The target is pyridoxamine 5'-phosphate oxidase from Actinomycetes. Its site spans helices, strands and loops, with a hydrophobic patch alongside both basic and acidic side chains.

Target sequence: MDLDQARDVLRSQHRAVFSAMKSDGTPSMSPVLVALDDNGDVLVSTRATAYKTKQVQRDPRVWLCVLPDSFFGRWIQIAGTATVVPLPEAMDLLVAYYRTISGEHPDWNEYRASMEREQRVVLRIALTGAGPDRTG

Starting antibody Fv: VH: EVQLVQSGAEVKKPGASVKVSCKASGYSFKYQDMHWVRQAPGQGLEWIGYINTKSGSTTYRRKFQGRVTMTADTSTSTVYMELSSLRSEDTAVYYCARQLSFTGYIAYWGQGTLVTVSS VL: DVQVTQSPSSLSASVGDRVTITCRSSQSLYDWLDDDALSWYLHKPGKAPQLLIYEAPFQASGVPDRFSGSGSGTDFTLTISSLQPEDFATYYCQQYVSIPWTFGQGTKVEIK

The predicted pose of the binder on its target:
């Protein structure tokens, strides 16, 4: 599967398992929501103090298993290199992230305030590889 | 703004069924989970289950499995909860509630629907 | 199932009092999302529940500053720094680390 085929899946599938390297060399795995940006990078919203943020700062290699909305649906695996984008630079990305996944927020001013209150950052993931296009 | 408007109060006999509606407006129905929570008189809040409004997939608390059915009509932005084989202990106010995306907490609640089950 | 237990079940207080309600979980609510999956609600008869606090310490939109949450893991606290007349209600904690979602039994705050 080439990266453009993987990006086609990412335009409509937002649920994923995120994996990064722990300090002991074993993987962490956690559920995330993903959004493809206009540059072909994958965005993940997390907190500045989150475990996945610290893991990416130490080792930027990440993996995502992009899941279907239903249990028996199409899934793909992608590999990438993550960069942490902090506030205030992250704010426009956090807005685009929400809009891509959920549509218009009922109160964008409150959304922006909550991103600051929660100290949210964006993990921007440049794709380096894509794996099998499978169902089930 | 976001609104969840529920159907009106119902009075039912034991053994009957009730179907409560919840109409959503002011937000995208895409990728949104709708939850149902009830409160019996003198009791606390009790989670019943949820429906994924896009796929129609449901998850119910075990005690309601086999008696509850949740459905969604995306054309009208309405979800339904049907509870069958009603007993007096099912007397409660039933709330629909919207989960914000991947957060797991409930920010928007319907006004509640009183269901009274009396012999 | 994850159980959450509130203390006290009820309390009497006067306007201006500091009120503290605890919520204790049968297992850690801190998960791989790096959040404590614990929220607090205010509920008055005849009205919908109102979200006060989410992810343990964060105030929901429009919630007065007198409401604060704290704690982590299994032990959480809702504090009302100076009780107002509109704060006489029942308060619930709720865990959302796992299905089924569970609520505490409630803490009724009554006027003294």
């Amino acid at each position: 599967m080439d990266l453009d085929q993987a990006r086609d899946v990412l335009r409509s599938q937002h649920r994923a398992v995120f994996s990064a390297m722990k300090s002991d060399g074993t993987p962490s795995m956690s559920p995330v929501l993903v959004a493809l940006d206009d540059n072909g990078d994958v965005l993940v919203s997390t907190r500045a103090t989150a475990y996945k943020t610290k893991q990416v700062q130490r080792d930027p290699r990440v993996w995502l298993c992009v899941l279907p909305d239903s249990f028996f649906g199409r899934w793909i695996q992608i590999a990438g290199t993550a960069t942490v984008v902090p506030l205030p630079e992250a704010m426009d990305l956090l807005v685009a992230y929400y809009r891509t996944i959920s549509g218009e927020h009922p109160d964008w001013n409150e959304y922006r305030a909550s991103m600051e209150r929660e100290q949210r950052v964006v993990l921007r993931i440049a794709l380096t590889g894509a794996g099998p296009d499978r169902t089930g | 703004e976001v609104q969840l408007v529920q159907s009106g109060a119902e009075v039912k006999k034991p053994g009957a069924s009730v179907k409560v509606s919840c109409k959503a407006s002011g937000y995208s129905f895409k990728y949104q989970d709708m939850h149902w929570v009830r409160q019996a008189p003198g009791q606390g809040l009790e989670w019943i289950g949820y429906i994924n409004t896009k796929s129609g997939s449901t998850t119910y608390r075990r005690k309601f499995q086999g008696r509850v059915t949740m459905t969604a009509d995306t054309s009208t932005s309405t979800v339904y909860m049907e509870l069958s084989s009603l007993r007096s202990e099912d007397t409660a106010v039933y709330y629909c509630a919207r989960q914000l995306s991947f957060t797991g907490y409930i920010a928007y609640w319907g006004q509640g629907t009183l269901v009274t089950v009396s012999s | 199932d994850v159980q959450v237990t509130q203390s006290p079940s009820s309390l009497s207080a006067s306007v201006g009092d500091r009120v503290t309600i605890t919520c204790r979980s049968s297992q850690s609510l801190y998960d791989w999302l790096d959040d404590d999956a614990l929220s607090w609600y205010l509920h008055k008869p005849g009205k919908a529940p109102q979200l006060l606090i989410y992810e343990a310490p964060f105030q929901a939109s429009g919630v007065p500053d007198r409401f604060s949450g704290s704690g982590s893991g299994t032990d959480f606290t809702l504090t009302i720094s100076s009780l107002q007349p509109e704060d006489f209600a029942t308060y619930y904690c709720q865990q959302y680390v796992s299905i089924p979602w569970t609520f505490g039994q409630g803490t009724k705050v009554e006027i003294k």

Binder residues carry H: or L: for the heavy or light chain, numbered sequentially along each; target residues have no prefix. Every structure and binding effect here is computed rather than measured.

At the start, L:Asp34, L:Asp35 and L:Glu55 form salt bridges with Lys52, Arg47 and Arg120, respectively. L:Tyr54 and L:Phe58 lie against Glu118, and H:Phe102 meets Leu33.

Trial 1. Is the variant with L:Asp34→Trp and L:Asp35→Trp predicted to bind worse?

Result: Yes, far worse. These CDR-L1 aspartates pair with Lys52 and Arg47, whereas the variant cannot be placed reliably on the target. Lost charge and added bulk are both plausible causes.

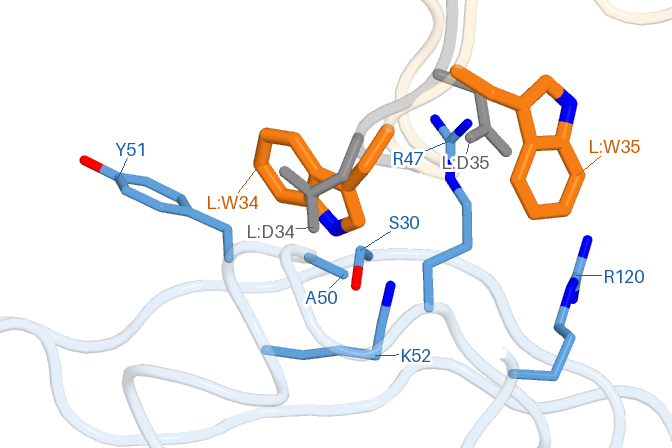
L:Asp34→Trp and L:Asp35→Trp near Arg47 and Lys52, with old side chains gray, new ones orange and target residues blue. The close-ups each come from a single predicted structure, whose polar contacts are dashed; the description keeps to bonds found in a majority of the models.

Trial 2. Good or bad for predicted binding: L:Asp34→Lys with L:Phe58→Glu?

Result: Very bad, and no dependable binding arrangement emerges. Lysine replaces the partner of Lys52, and glutamate replaces a ring resting against Arg47 and Glu118, so each may introduce repulsion.

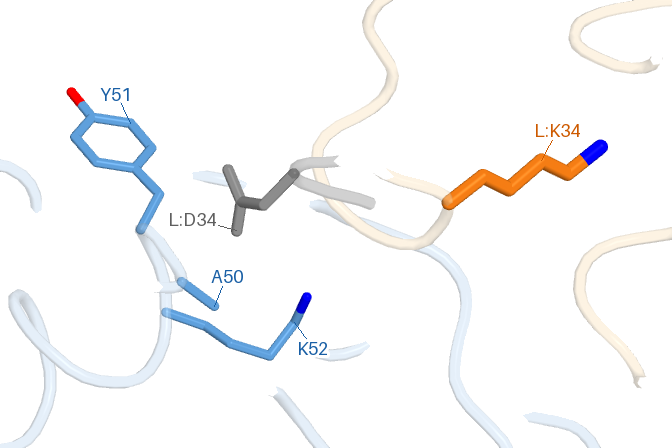
L:Asp34→Lys, overlaid on the earlier pose beside Ala50, Tyr51 and Lys52.

Trial 3. Are H:Gln32→His and L:Gln59→Tyr a predicted improvement or a regression over the running best?

Result: A large regression, leaving the binder's position uncertain. H:Gln32 only grazes Ser102, and L:Gln59 bonds to Arg117 through its backbone, which tyrosine could also do. These contacts do not explain the loss.

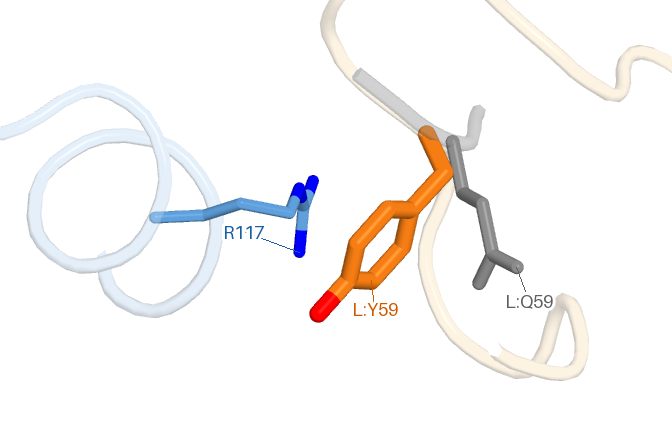
L:Gln59→Tyr beside Arg117.

Trial 4. With H:Asp33→Glu and L:Tyr54→Thr, is modelled binding tightened or loosened?

Result: Greatly loosened, by the look of it, with no trustworthy placement. H:Asp33 has no steady contact, but the framework residue L:Tyr54 leans against Glu118 and hydrogen-bonds to it. Threonine is probably too short to do the same.

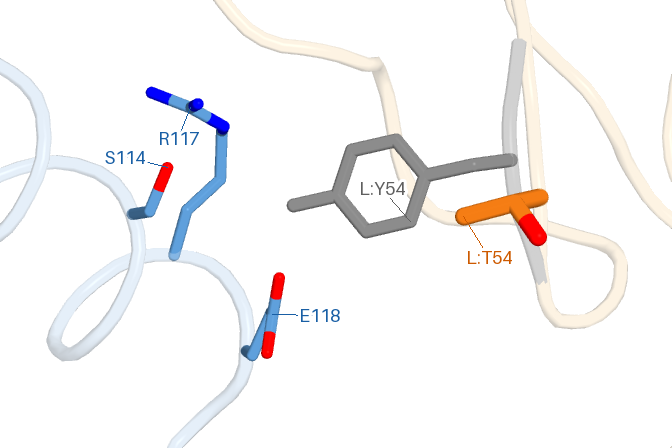
L:Tyr54→Thr near Ser114, Arg117 and Glu118.

Trial 5. How does predicted binding shift, if at all, with H:Ser28→Gly and H:Phe102→Leu?

Result: It shifts upward. In CDR-H3, phenylalanine meets only Leu33, while leucine also nestles against Tyr97, Tyr98 and Ile101, suggesting that a smaller, branched side chain fits this hydrophobic patch better. H:Gly28 brushes Glu104 instead of Ser102, and H:Gln32 gains a hydrogen bond to Tyr98. Both replacements enter the running best.

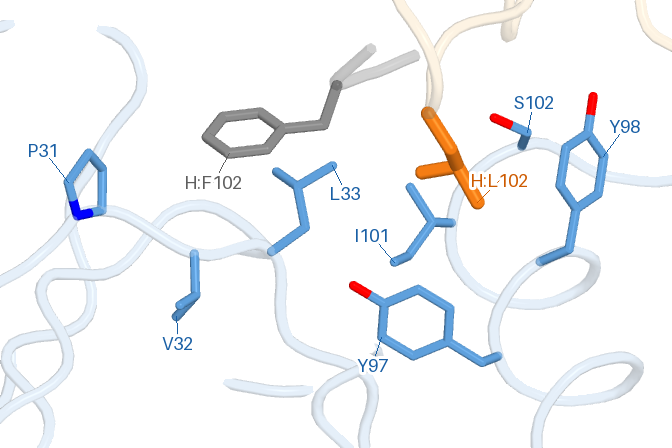
H:Phe102→Leu among Leu33, Tyr97, Tyr98 and Ile101.

Trial 6. Should we expect worse binding from H:Gly28→Lys with L:Phe58→Ser?

Result: Yes, much worse, and the complex is left ill defined. H:Gly28 hardly meets the target, but L:Phe58 in CDR-L2 covers Arg47, Arg117 and Glu118. Serine likely offers too little surface to those long side chains.

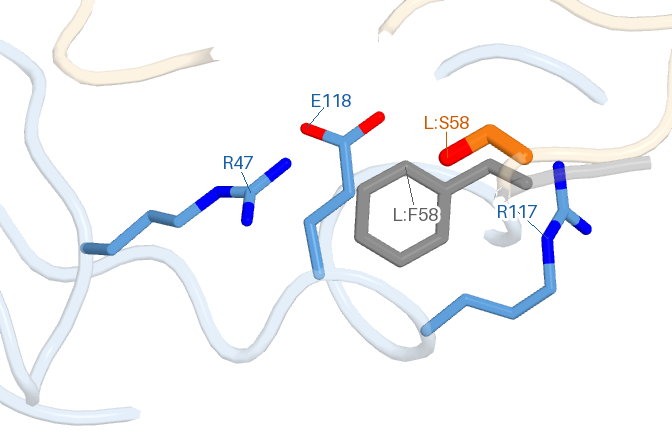
L:Phe58→Ser beside Arg47, Arg117 and Glu118.

Trial 7. Is H:Gly28→Thr with H:Leu102→Phe good or bad for computed binding?

Result: Bad. The restored phenylalanine keeps Leu33 and Tyr97 but loses Tyr98 and Ile101, while threonine merely skims Ser102. This supports the case for leucine, although H:28 changes in both comparisons.

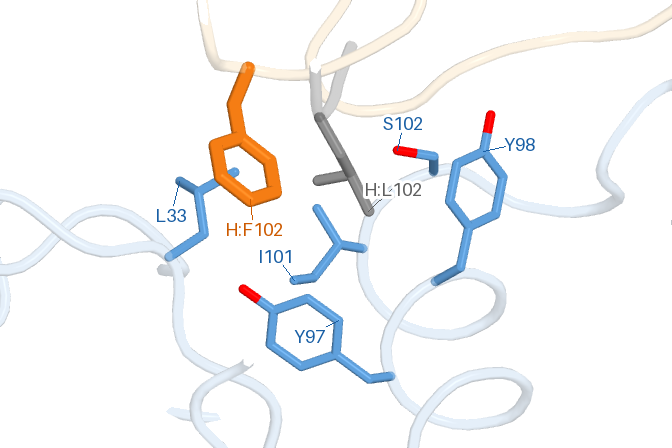
H:Leu102→Phe among Leu33, Tyr97, Tyr98 and Ile101.

Trial 8. Do L:Asp34→Leu and L:Asp35→Asn bring an improvement or a regression in predicted binding?

Result: A steep regression, without a credible fit. In the running best, L:Asp34 engages Thr46, Ala50 and Lys52, and L:Asp35 pairs with Arg47 and Arg120. Both replacements roughly preserve size, which points to lost negative charge.

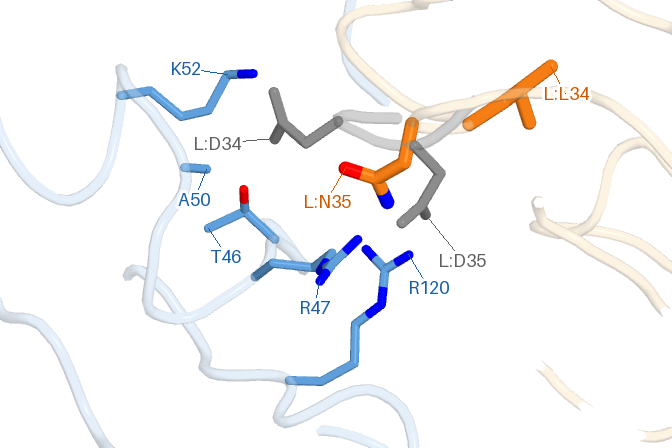
L:Asp34→Leu and L:Asp35→Asn, overlaid on the earlier pose near Arg47, Lys52 and Arg120.

Trial 9. Do L:Leu33→Gln and L:Val97→Phe tighten or loosen predicted binding?

Result: They appear to loosen it. Like leucine, glutamine grazes Arg120, and it also brushes Lys52; L:97 makes no steady contact either way. L:Glu55 gains a salt bridge to Arg120 but sits near the like-charged Glu118. These mixed changes give no clear cause.

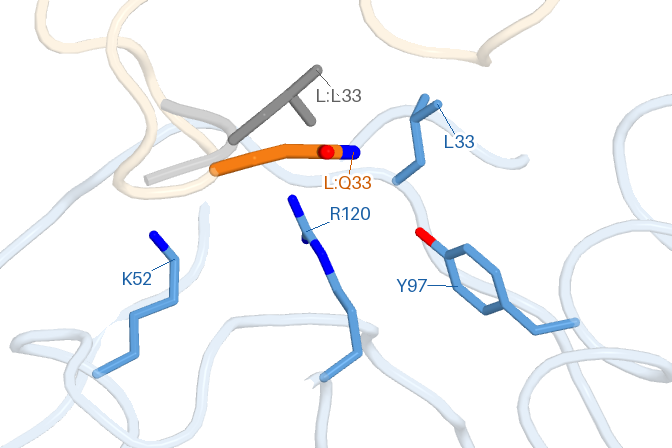
L:Leu33→Gln near Lys52 and Arg120.

Trial 10. Which way, if any, does modelled binding move with H:Tyr31→Asn, H:Thr103→Glu, H:Tyr105→Arg and L:Tyr30→Phe?

Result: Upward. Previously idle CDR-H3 positions now engage: H:Glu103 hydrogen-bonds to His105, and H:Arg105 forms a salt bridge with Glu118. H:Asn31 gives up tyrosine's packing against Ser102 and Gly103, H:Gln32 loses its bond to Tyr98, and L:30 still lacks a steady contact. The new polar pairings plausibly outweigh the losses, and all four replacements are carried forward.

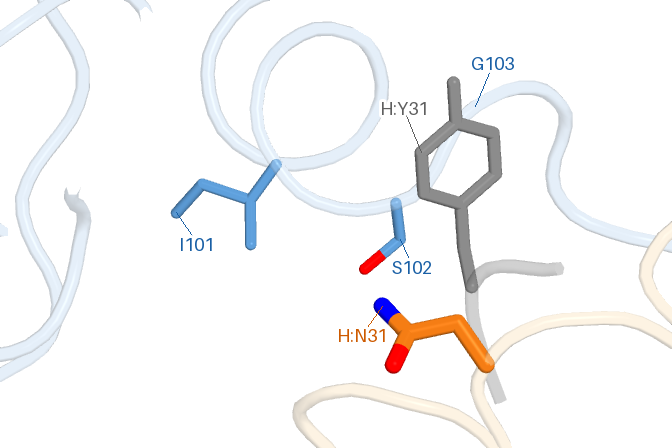
H:Tyr31→Asn beside Ile101, Ser102 and Gly103.

Trial 11. Is the variant with H:Leu100→Gly and L:Asp35→Gln expected to bind worse?

Result: Yes, worse. Glycine loses leucine's nonpolar contact with Pro106 and may make CDR-H3 floppier. Glutamine still touches Arg47 but forms no salt bridge with it or Arg120. Either replacement could be responsible.

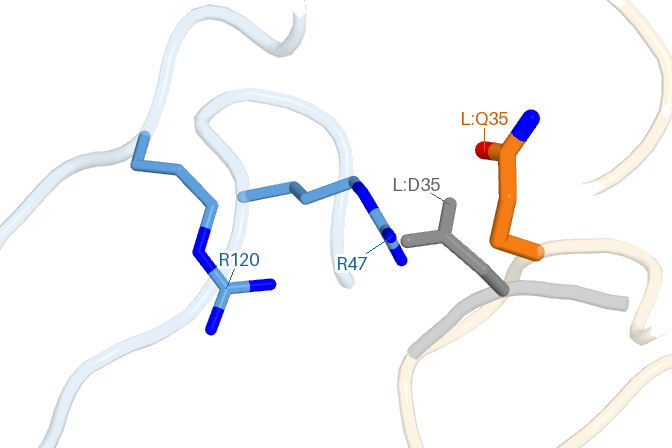
L:Asp35→Gln beside Arg47 and Arg120.

Trial 12. Good or bad for modelled binding: L:Tyr54→Phe with L:Phe58→Trp?

Result: Very bad, with no reliable docking. Phenylalanine lacks the hydroxyl of L:Tyr54, which hydrogen-bonds to Arg117 and Glu118, and tryptophan may crowd the space between those residues and Arg47. Aromatic character alone seems insufficient.

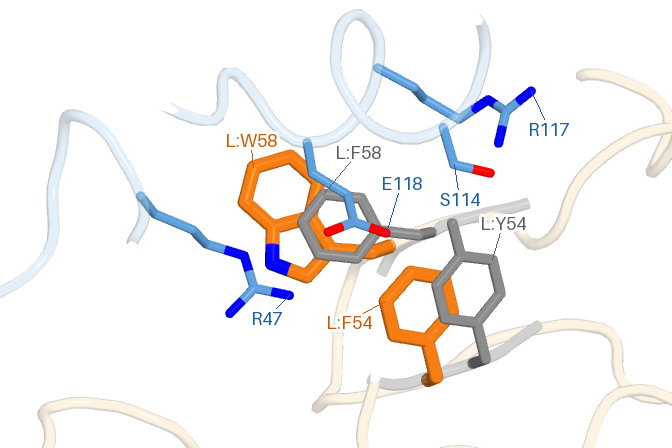
L:Tyr54→Phe and L:Phe58→Trp near Arg47, Arg117 and Glu118.

Trial 13. Taken together, are H:Leu100→Phe, H:Arg105→Phe, L:Tyr54→Arg and L:Ser61→Asp a computed improvement or a regression?

Result: A large regression, and the new contacts cannot be read with confidence. The replacements disturb packing at Pro106, remove a salt bridge to Glu118, and swap hydrogen-bonding partners of Arg117 and Glu110 for like charges. Any of these could contribute.

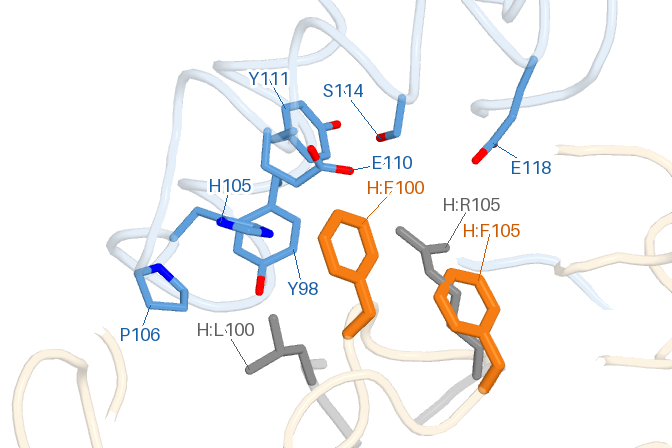
H:Leu100→Phe and H:Arg105→Phe, overlaid on the earlier pose near Pro106, Glu110 and Glu118.

Trial 14. With L:Trp32→Val, L:Leu33→Gln, L:Asp34→Trp and L:Ser61→Asn, is predicted binding tightened or loosened?

Result: Loosened, it seems. Valine keeps Pro31 but loses the target's Leu33, and L:Gln33 lacks the earlier backbone bond to Arg120. L:Trp34 abandons Thr46, Ala50 and Lys52, while L:Asn61 touches Glu110 without serine's hydrogen bonds. These losses probably add up.

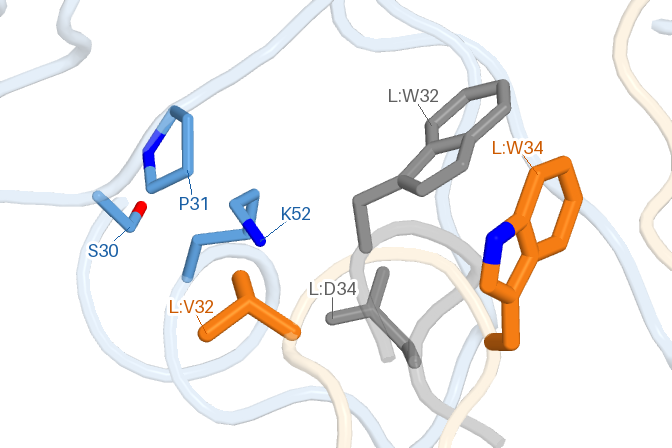
L:Asp34→Trp and L:Trp32→Val near Pro31 and Lys52, with the old binder overlaid on the new pose.

Trial 15. How, if at all, do H:Gln99→His, H:Ser101→Leu, L:Asp35→Val and L:Pro57→Glu shift computed binding?

Result: Downward. H:Leu101 trades serine's hydrogen bonds with Tyr98 and Ser102 for contact with Leu33. L:Val35 rests against Arg47 without the salt bridges, and the other two positions remain unengaged. The added nonpolar surface apparently fails to compensate.

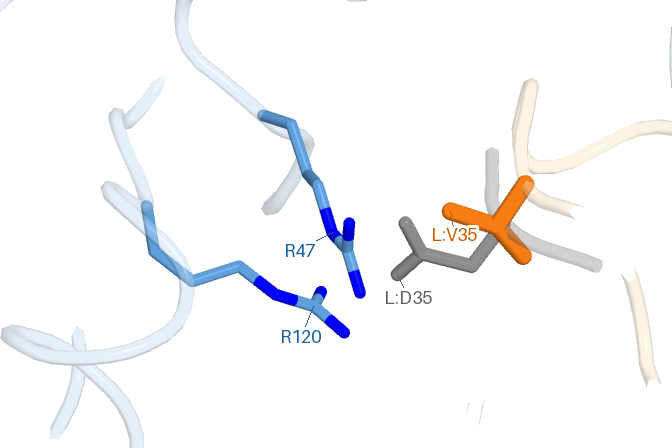
L:Asp35→Val beside Arg47 and Arg120.

Trial 16. Are L:Asp34→Glu and L:Asp35→Gly predicted to make binding worse?

Result: No, better. Glutamate loses the bond to Thr46 but keeps the Lys52 salt bridge, lies against Ala50 and Tyr51, and hydrogen-bonds to the backbone of Tyr51 and Lys52. Glycine surrenders the salt bridges to Arg47 and Arg120, while L:Phe30 now meets Tyr51 and L:Leu33 settles against Arg120. A longer acid beside a flexible glycine may let the loop seat better. Both replacements are kept.

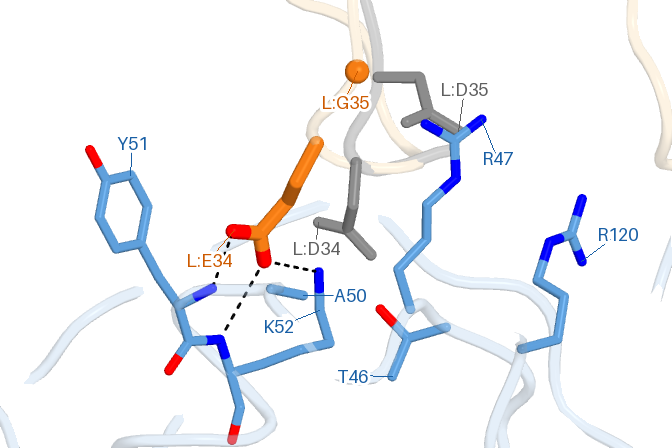
L:Asp34→Glu and L:Asp35→Gly near Arg47, Tyr51, Lys52 and Arg120.

Trial 17. Good or bad for predicted binding: H:Asn31→Leu with L:Glu34→Tyr?

Result: Very bad. Tyrosine loses the network around Ala50, Tyr51 and Lys52 and only skims Arg47, and the packing of L:Phe30 and L:Leu33 disappears too. H:Leu31 gives up just faint contacts with Ile101 and Ser102, so the missing acid is the likelier cause.

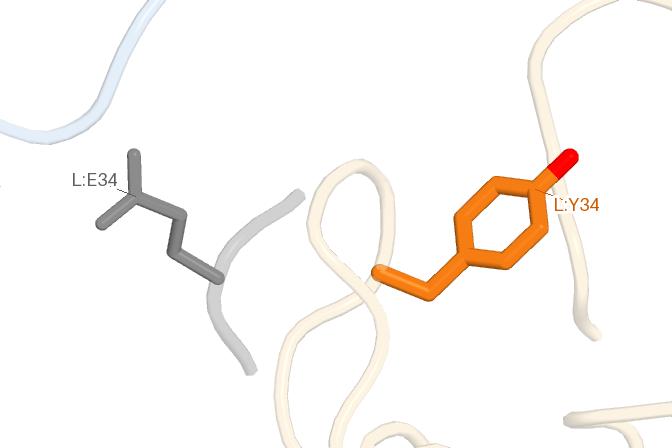
L:Glu34→Tyr, with the old binder overlaid on the new pose.

The overall best is the design from trial 16, predicted to bind far better than the start, through a confidently modelled interface. It carries H:Ser28→Gly, H:Tyr31→Asn, H:Phe102→Leu, H:Thr103→Glu, H:Tyr105→Arg, L:Tyr30→Phe, L:Asp34→Glu and L:Asp35→Gly.

Final sequence: VH: EVQLVQSGAEVKKPGASVKVSCKASGYGFKNQDMHWVRQAPGQGLEWIGYINTKSGSTTYRRKFQGRVTMTADTSTSTVYMELSSLRSEDTAVYYCARQLSLEGRIAYWGQGTLVTVSS VL: DVQVTQSPSSLSASVGDRVTITCRSSQSLFDWLEGDALSWYLHKPGKAPQLLIYEAPFQASGVPDRFSGSGSGTDFTLTISSLQPEDFATYYCQQYVSIPWTFGQGTKVEIK

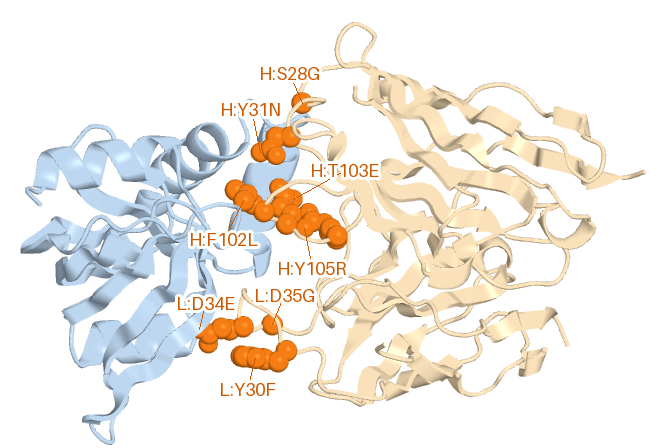
The final complex, with the target pale blue, the binder pale orange and side chains that differ from the start as orange spheres.

What, then, does this target want? No replacement is tested alone, so the lessons for single positions are inferences.

On the light chain, the predictions favor an acid at L:34 facing Lys52, best as glutamate followed by glycine; in that combination the acid at L:35 is dispensable. They also favor keeping tyrosine at L:54 to hydrogen-bond with Arg117 and Glu118, phenylalanine at L:58 across those residues and Arg47, and a small hydrogen-bonding serine at L:61 beside Glu110.

In CDR-H3, they favor leucine at H:100 against Pro106, serine at H:101 for Ser102, and leucine at H:102 in the patch formed by Leu33, Tyr97, Tyr98 and Ile101. Glutamate at H:103 and arginine at H:105 supply partners for His105 and Glu118.

The predictions argue against neutral or positive side chains at L:34, against like charges facing the target's charged residues, and against altering the rings at L:54 and L:58, where even a conservative pair of replacements fares far worse.